Researcher: The site offers an exposed strand edge, with backbone groups available for hydrogen bonding, beside a mix of greasy and charged side chains. How does a nanobody satisfy both? The target is a ribosome hibernation promoting factor from a Nitrospirota bacterium.

Target sequence: MNVIITGRHMELTENLKKYAEEKMKKFNKYSGNITEATVTLGVEKYRHKAEVLLKINGMQIQAESITGEMYSSIDDVVEKLEHPIR

Starting nanobody, numbered sequentially along the chain: QVQLVESGGGLVQPGGSLRLSCAASGFPTEDWSRGWYRQAPGKQRELVARFAGDRFRIYADSVKGRFTISGDNAKNTVYLQMNSLKPEDTAVYYCNASDGDMLVLEGGPSYWGQGTQVTVSS

Computed backbone of the complex, before any changes:
């Protein structure tokens, strides 16, 4: 699985990038079929958005979360994706 | 008893748009996974789009960026906005609902609408 971490209107710290990458590694346990995961992190004032797009052969899965803090937005979006995906 | 009624199909030219609606009745919970499938003549039924609440959306690669699935829980209605339609999108479109928060439930309750024809032809 290829993991891409992108910032929108913000700079990615090393710690934040590594945190997002480690959370995405969880999907290796669920998927021989996920080819790419793109995580887009963006902040606008107090709204911290984490968006994930997973590419699975023939399909794309999208989830997002917005909270007051970026690490919690990453946690929440990962939790949304941890429920069964075929 | 659960009923799903599709509407909004029709004949459109390539590049056109349609909005499909699926009204549900007897549907006890907004947590049910809902989606759209399509079947062209001589082909197997295929997934177009699905969602479960506000957790995530799934789109077939062939429609991502052109189709958008959405829902109105107050009306128990699911919509499929279809833009940039192509002749390859010609099919009968079916609304589906499944119990639970999974994208595809085997062995669980699953309900289908009657289908609505979408034809994309110049």
């Amino acid at each position: 699985m290829n993991v891409i971490i992108t910032g929108r209107h913000m700079e990615l710290t090393e710690n934040l990038k590594k945190y997002a990458e480690e959370k995405m590694k969880k999907f290796n346990k669920y998927s021989g079929n996920i080819t790419e995961a793109t995580v887009t992190l963006g902040v606008e004032k107090y709204r911290h958005k984490a968006e994930v797009l997973l590419k699975i052969n023939g399909m794309q899965i999208q989830a997002e979360s917005i909270t007051g803090e970026m690490y919690s937005s990453i946690d929440d979006v990962v939790e949304k994706l941890e429920h069964p995906i075929r | 008893q659960v009923q799903l009624v599709e509407s909004g199909g029709g004949l459109v030219q390539p590049g056109g748009s349609l909005r499909l609606s699926c009204a549900a009745s007897g549907f006890p919970t907004e947590d049910w996974s809902r989606g759209w499938y399509r079947q062209a003549p001589g082909k197997q039924r295929e997934l177009v789009a699905r969602f479960a609440g506000d957790r995530f959306r799934i789109y077939a690669d062939s429609v991502k960026g052109r189709f958008t699935i959405s829902g109105d829980n107050a009306k128990n209605t699911v919509y499929l906005q279809m833009n940039s339609l192509k002749p390859e999108d010609t099919a009968v479109y079916y609304c589906n609902a499944s119990d639970g928060d999974m994208l595809v439930l085997e062995g669980g309750p699953s309900y289908w609408g009657q289908g609505t024809q979408v034809t994309v032809s110049s």

Modeller: All structures and outcomes here come from prediction and may differ from real binding. Initially, binder R57 and Y59 in CDR2 and framework D61 pair backbone to backbone with target Q62, Q60 and G58. Binder L47 rests on target M59, binder I58 on target M59 and I61, and binder K64 on target L53 and Q60.

Researcher: Each step alters the parent sequence, the best binder so far. What about R55S and I58V in CDR2?

Modeller: Predicted binding is reduced. Binder R55 grazes target A63, K80 and H83 in the parent, but the variant has no reliable pose. Shortening either side chain might remove support.

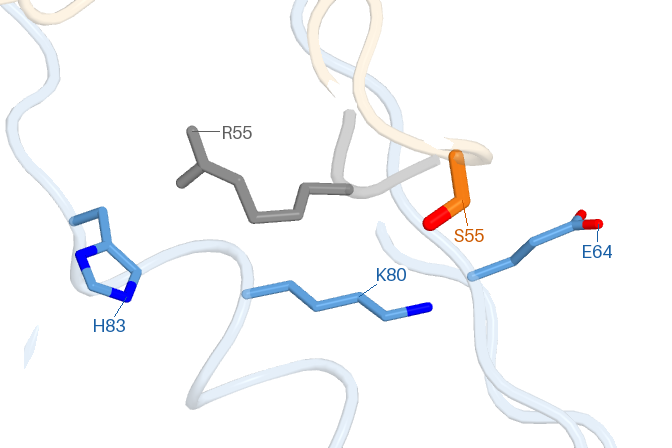
R55S overlaid on the parent's pose near target E64, K80 and H83, with the old side chain gray, the new orange and target residues blue. The close-ups each come from a single predicted structure, whose polar contacts are dashed; a bond that most other predictions lack is treated as absent in the text.

Researcher: And F56V, also in CDR2?

Modeller: It ranks better and becomes the parent. The phenylalanine only brushes target I61, Q62, A63 and K80, whereas valine packs against K80. A compact, branched side chain probably fits more snugly and suits a strand-like backbone.

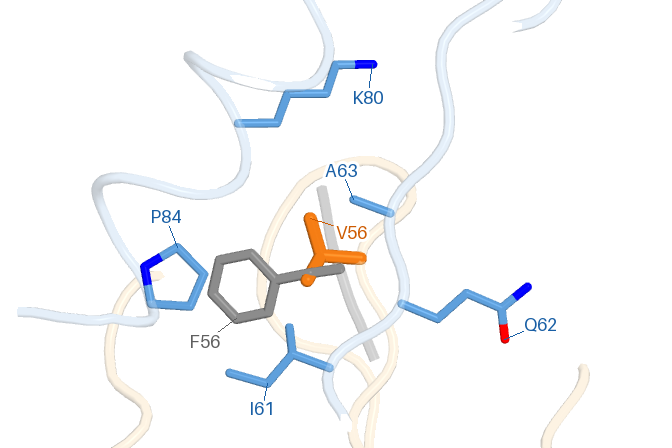
F56V with target I61, Q62, A63, K80 and P84.

Researcher: What happens with R57K in CDR2 and L103N in CDR3?

Modeller: Predicted affinity is essentially unchanged, so the parent stays. Lysine keeps the positive charge and the backbone bond to target Q62. Asparagine gives up the leucine's contact with target P84, at no evident net cost.

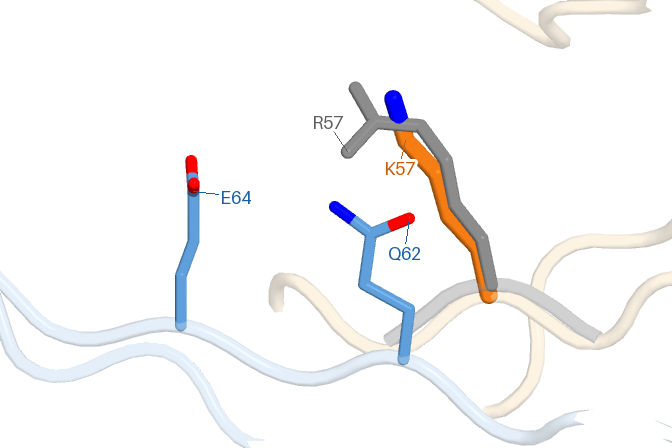
R57K with target Q62 and E64.

Researcher: What about R57L alone?

Modeller: It is expected to be a far weaker binder, with no dependable pose. Leucine could make the same backbone bond to target Q62, so that contact doesn't explain the loss. A long, positive side chain may matter here, perhaps because target E64 is nearby.

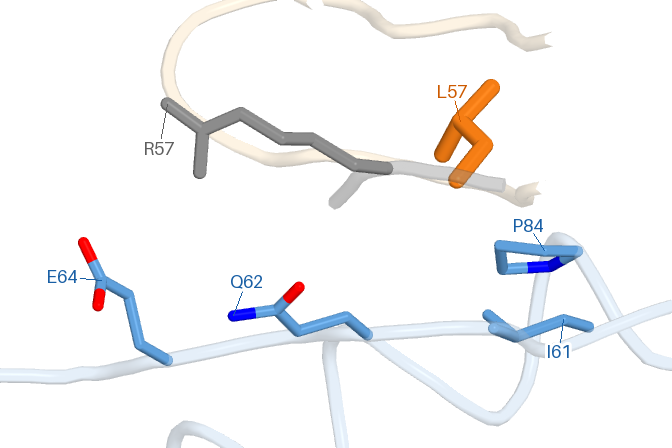
R57L overlaid on the parent's pose, with target I61, Q62, E64 and P84.

Researcher: How do D99E and V104F in CDR3 fare?

Modeller: Predicted binding is improved, and both carry forward. Neither old residue has a stable target contact. Now the glutamate grazes target I85, and the phenylalanine lies against target Y30, a natural aromatic partner. The pose shifts: binder R55 gains a salt bridge to target E79 and a hydrogen bond to the target H83 backbone, while binder V56 reaches target L81. The credit belongs to the pair.

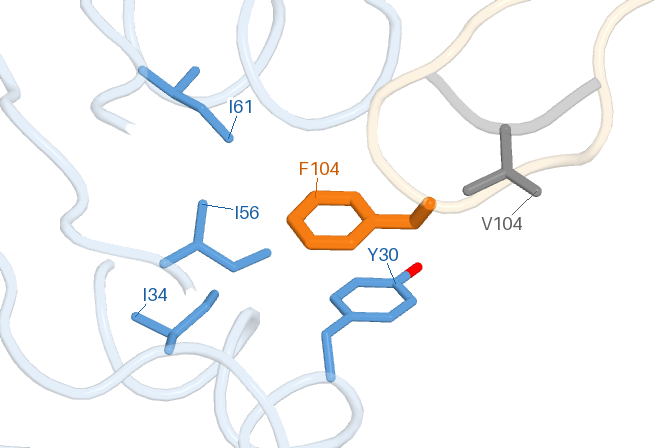
V104F with target Y30, I34, I56 and I61, the old binder overlaid on the new pose.

Researcher: Next, Y59L in CDR2 with D101E in CDR3?

Modeller: That is far inferior by the score. Leucine keeps the backbone bond to target Q60, but the glutamate only skims target H83 and P84, where the aspartate packs on P84. Binder R55 trades its contacts with target E79, K80 and H83 for one with E64. Either swap could be responsible.

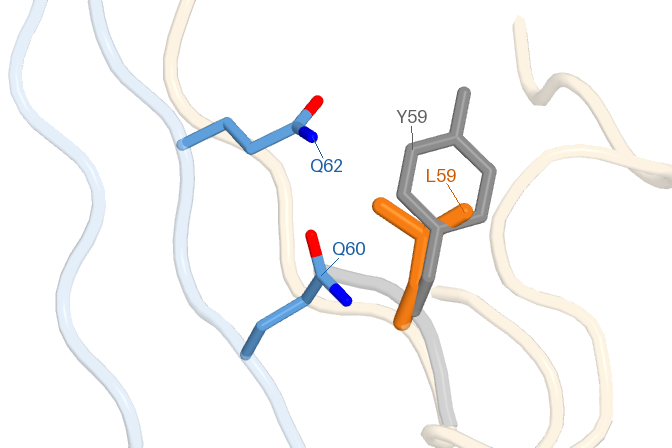
Y59L with target Q60 and Q62.

Researcher: And D54Q in CDR2 with D101H?

Modeller: Predicted affinity is much lower. The two aspartates' contacts, a faint one with target K80 and a firmer one with P84, both disappear. Binder R55 loses its bond to target H83 and sits close to the similarly charged target K80. Removing two acids may leave that repulsion less well offset.

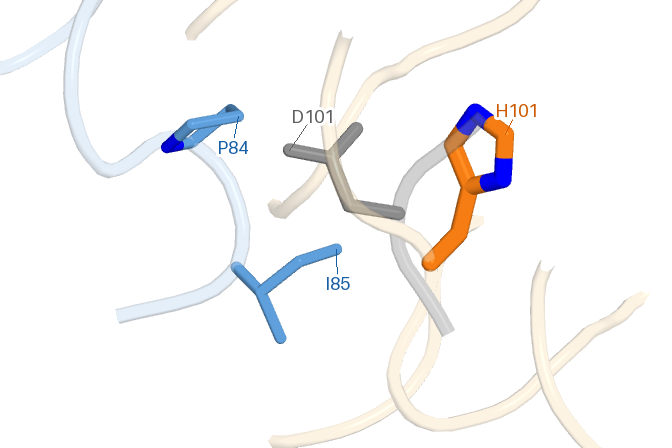
D101H with target P84 and I85.

Researcher: What does R55Y with F104L do?

Modeller: It ranks far worse. Tyrosine keeps the arginine's packing on target K80 but not its contacts with E79, H83 and R86. Leucine still touches target Y30, though without an aromatic face, and binder L103 leaves target P84. This step cannot apportion the loss.

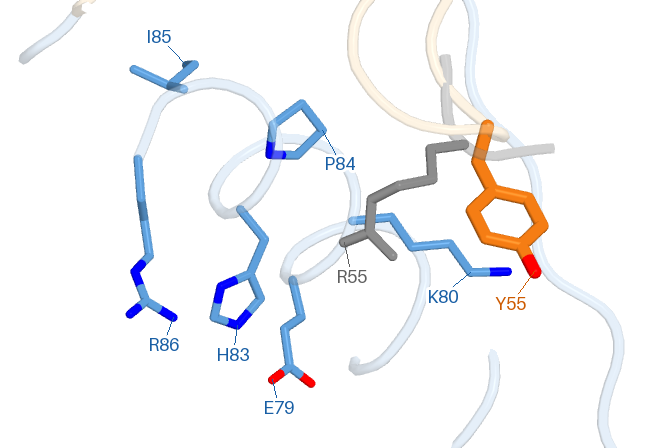
R55Y with target E79, K80, H83, P84, I85 and R86.

Researcher: What about two methionines, I58M and L103M?

Modeller: Predicted binding is reduced. Binder M58 still covers target M59 and I61, while binder M103 keeps target I61 and exchanges P84 for L81. Flexible methionines may fill this hydrophobic patch less firmly than branched side chains.

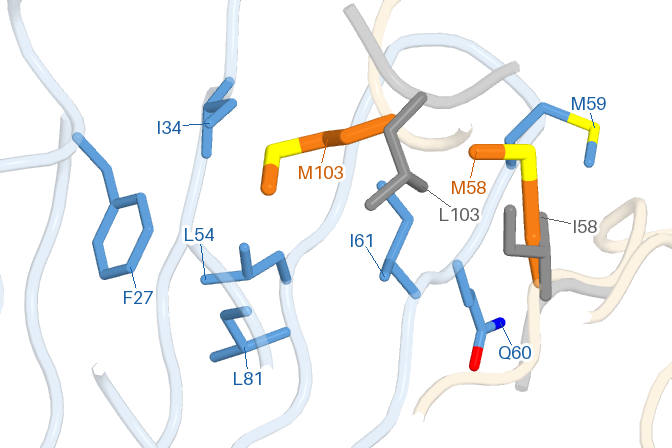
L103M and I58M with target residues including M59, I61 and L81.

Researcher: And D31S in CDR1 with Y59D?

Modeller: A much weaker binder is expected, and its placement is uncertain. In the parent, binder D31 only brushes target I85, while binder Y59 pairs with target Q60. Aspartate favors strands poorly, which makes Y59D the likelier cause, though it isn't isolated.

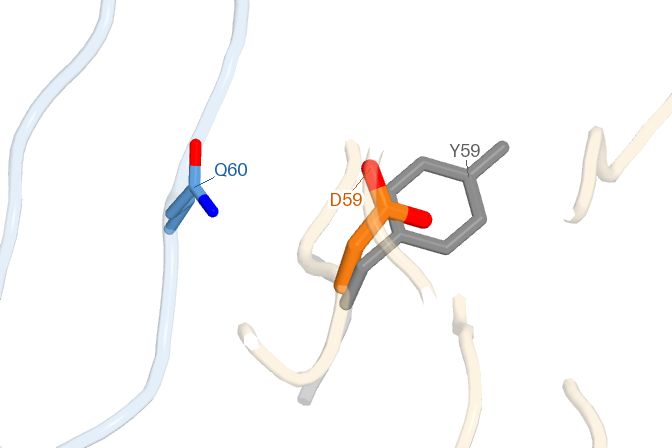
Y59D with target Q60.

Researcher: How does A52L in CDR2 do?

Modeller: It is inferior by the score. Alanine just reaches target P84 and I85; leucine packs on P84, and the pose moves. Binder D101 gains a hydrogen bond to target H83, but binder R55 loses its bonds to target E79 and H83, and binder V56 leaves target L81. The local gain seems to cost a better overall fit.

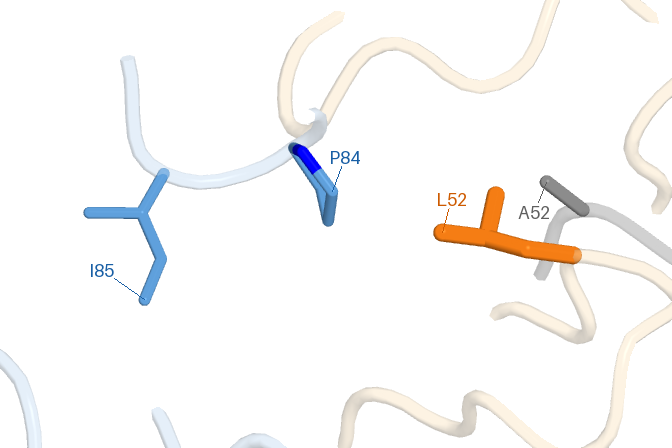
A52L with target P84 and I85.

Researcher: And A52E at the same position?

Modeller: Predicted affinity is far lower, and no convincing pose emerges. Target P84 and I85 have nonpolar side chains, so a carboxylate here would probably shed water without finding a partner.

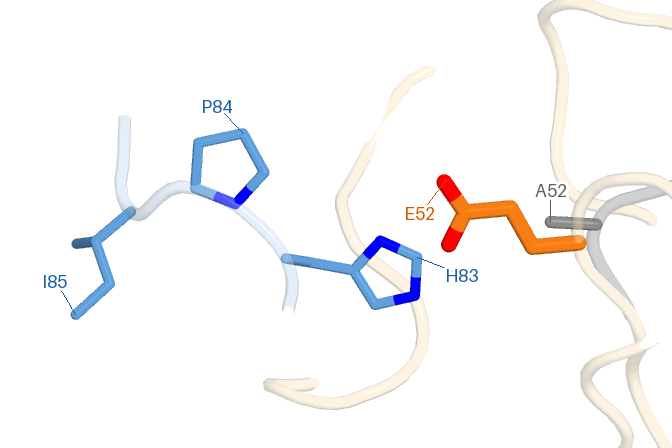
A52E with target H83, P84 and I85.

Researcher: What about R55V with Y59L?

Modeller: The pair ranks much worse and has no trustworthy pose. Valine cannot reproduce the arginine's salt bridge to target E79, and the strand position opposite target Q60 again loses its ring. Their separate effects are unknown.

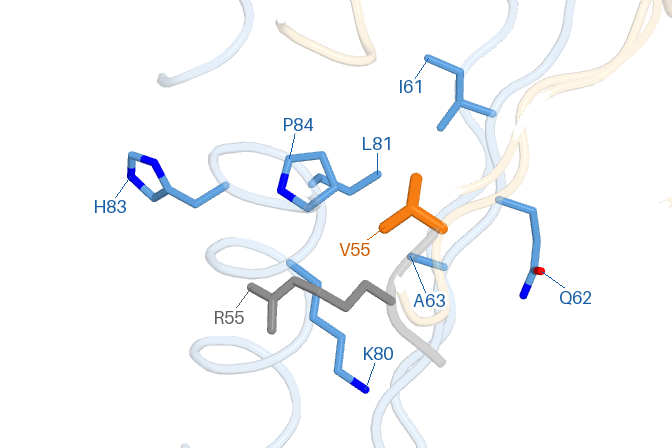
R55V with target residues including K80, L81, H83 and P84.

Researcher: And S33T in CDR1 with R55A?

Modeller: Predicted binding holds about level, and the parent stays. Threonine grazes target I85 just as serine does. Alanine keeps only the contact with target K80, so the arginine's salt bridge and hydrogen bond appear dispensable, at least in this pairing.

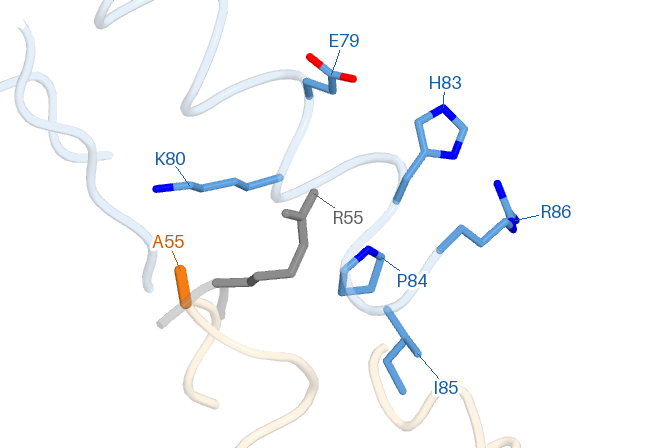
R55A with target E79, K80, H83, P84, I85 and R86.

Researcher: What comes of R55N with Y59K?

Modeller: Predicted binding is greatly reduced. Asparagine drops the salt bridge but touches target K80 and pairs with the target E64 backbone; lysine retains the bond to target Q60. The pose shifts, bringing binder L103 onto target M59 and binder V56 off target L81. Every variant lacking binder Y59 ranks far worse, suggesting its side chain matters, although each includes a second swap.

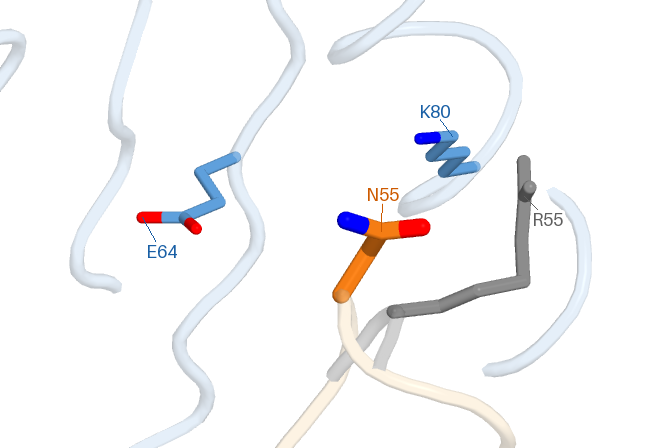
R55N with target E64 and K80, the old binder overlaid on the new pose.

Researcher: And D54L with R55Y?

Modeller: It ranks about the same, so neither is kept. Position 54 moves from brushing target K80 to brushing P84, and tyrosine again keeps only target K80. That points toward F104L in the earlier R55Y pair's loss, unless D54L compensates here.

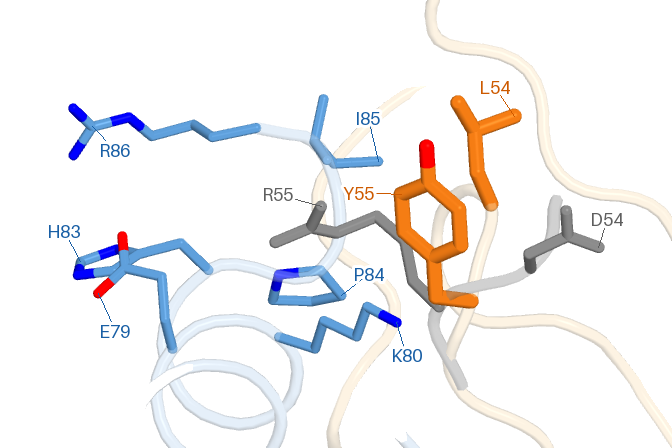
R55Y and D54L with target E79, K80, H83, P84, I85 and R86.

Researcher: What about W32Y in CDR1 with A52Y?

Modeller: Predicted affinity is higher, and both are kept. Binder Y32 grazes target I85, where tryptophan has no lasting contact. Binder Y52 packs on both target P84 and I85, which alanine scarcely reaches. A flat ring may suit proline better than leucine's branches do, though the swaps aren't separated. Binder R55 also gains a hydrogen bond to the target P84 backbone, binder K64 gains one to target Q60, and binder Y59 packs on target Q62.

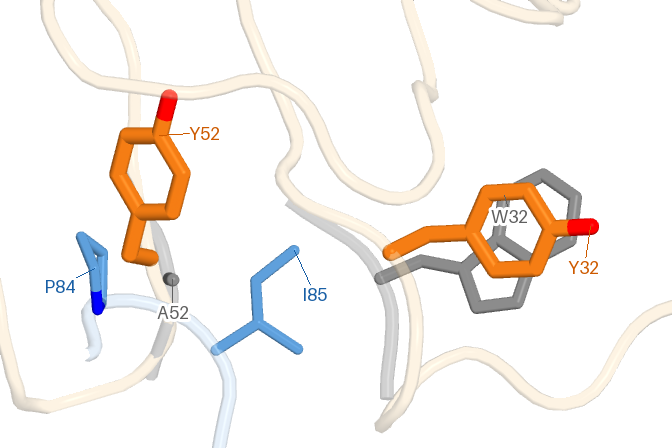
A52Y and W32Y with target P84 and I85.

Researcher: Which design is best overall?

Modeller: That one, carrying W32Y, A52Y, F56V, D99E and V104F. It ranks far better than the start, with a moderately confident predicted interface.

Final sequence: QVQLVESGGGLVQPGGSLRLSCAASGFPTEDYSRGWYRQAPGKQRELVARFYGDRVRIYADSVKGRFTISGDNAKNTVYLQMNSLKPEDTAVYYCNASEGDMLFLEGGPSYWGQGTQVTVSS

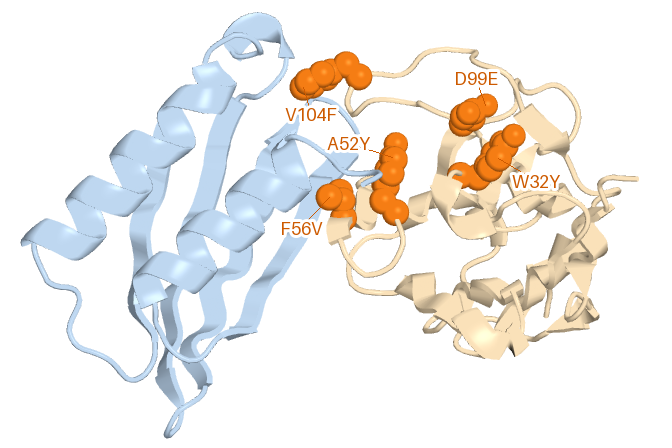
The final complex, with the target pale blue, the binder pale orange and side chains that differ from the start as orange spheres.

Researcher: So what does this target want from a binder?

Modeller: The predictions favor backbone pairing from binder positions 57, 59 and 61 to target Q62, Q60 and G58, with arginine or lysine at 57 and tyrosine at 59. Beside it, they favor branched hydrophobic side chains: binder V56 against target K80, L81 and P84, binder I58 against target M59 and I61, and binder L103 against target I61. Aromatics appear to suit the flanks, with binder Y52 on target P84 and I85, and binder F104 on target Y30 and I56. Binder R55 bridges to target E79 but can sometimes be replaced.

The predictions disfavor leucine or glutamate at binder position 52, phenylalanine at 56 and leucine at 57. On the weaker evidence of paired swaps, they also discourage replacing binder Y59, D101 or F104, or putting methionine at both 58 and 103.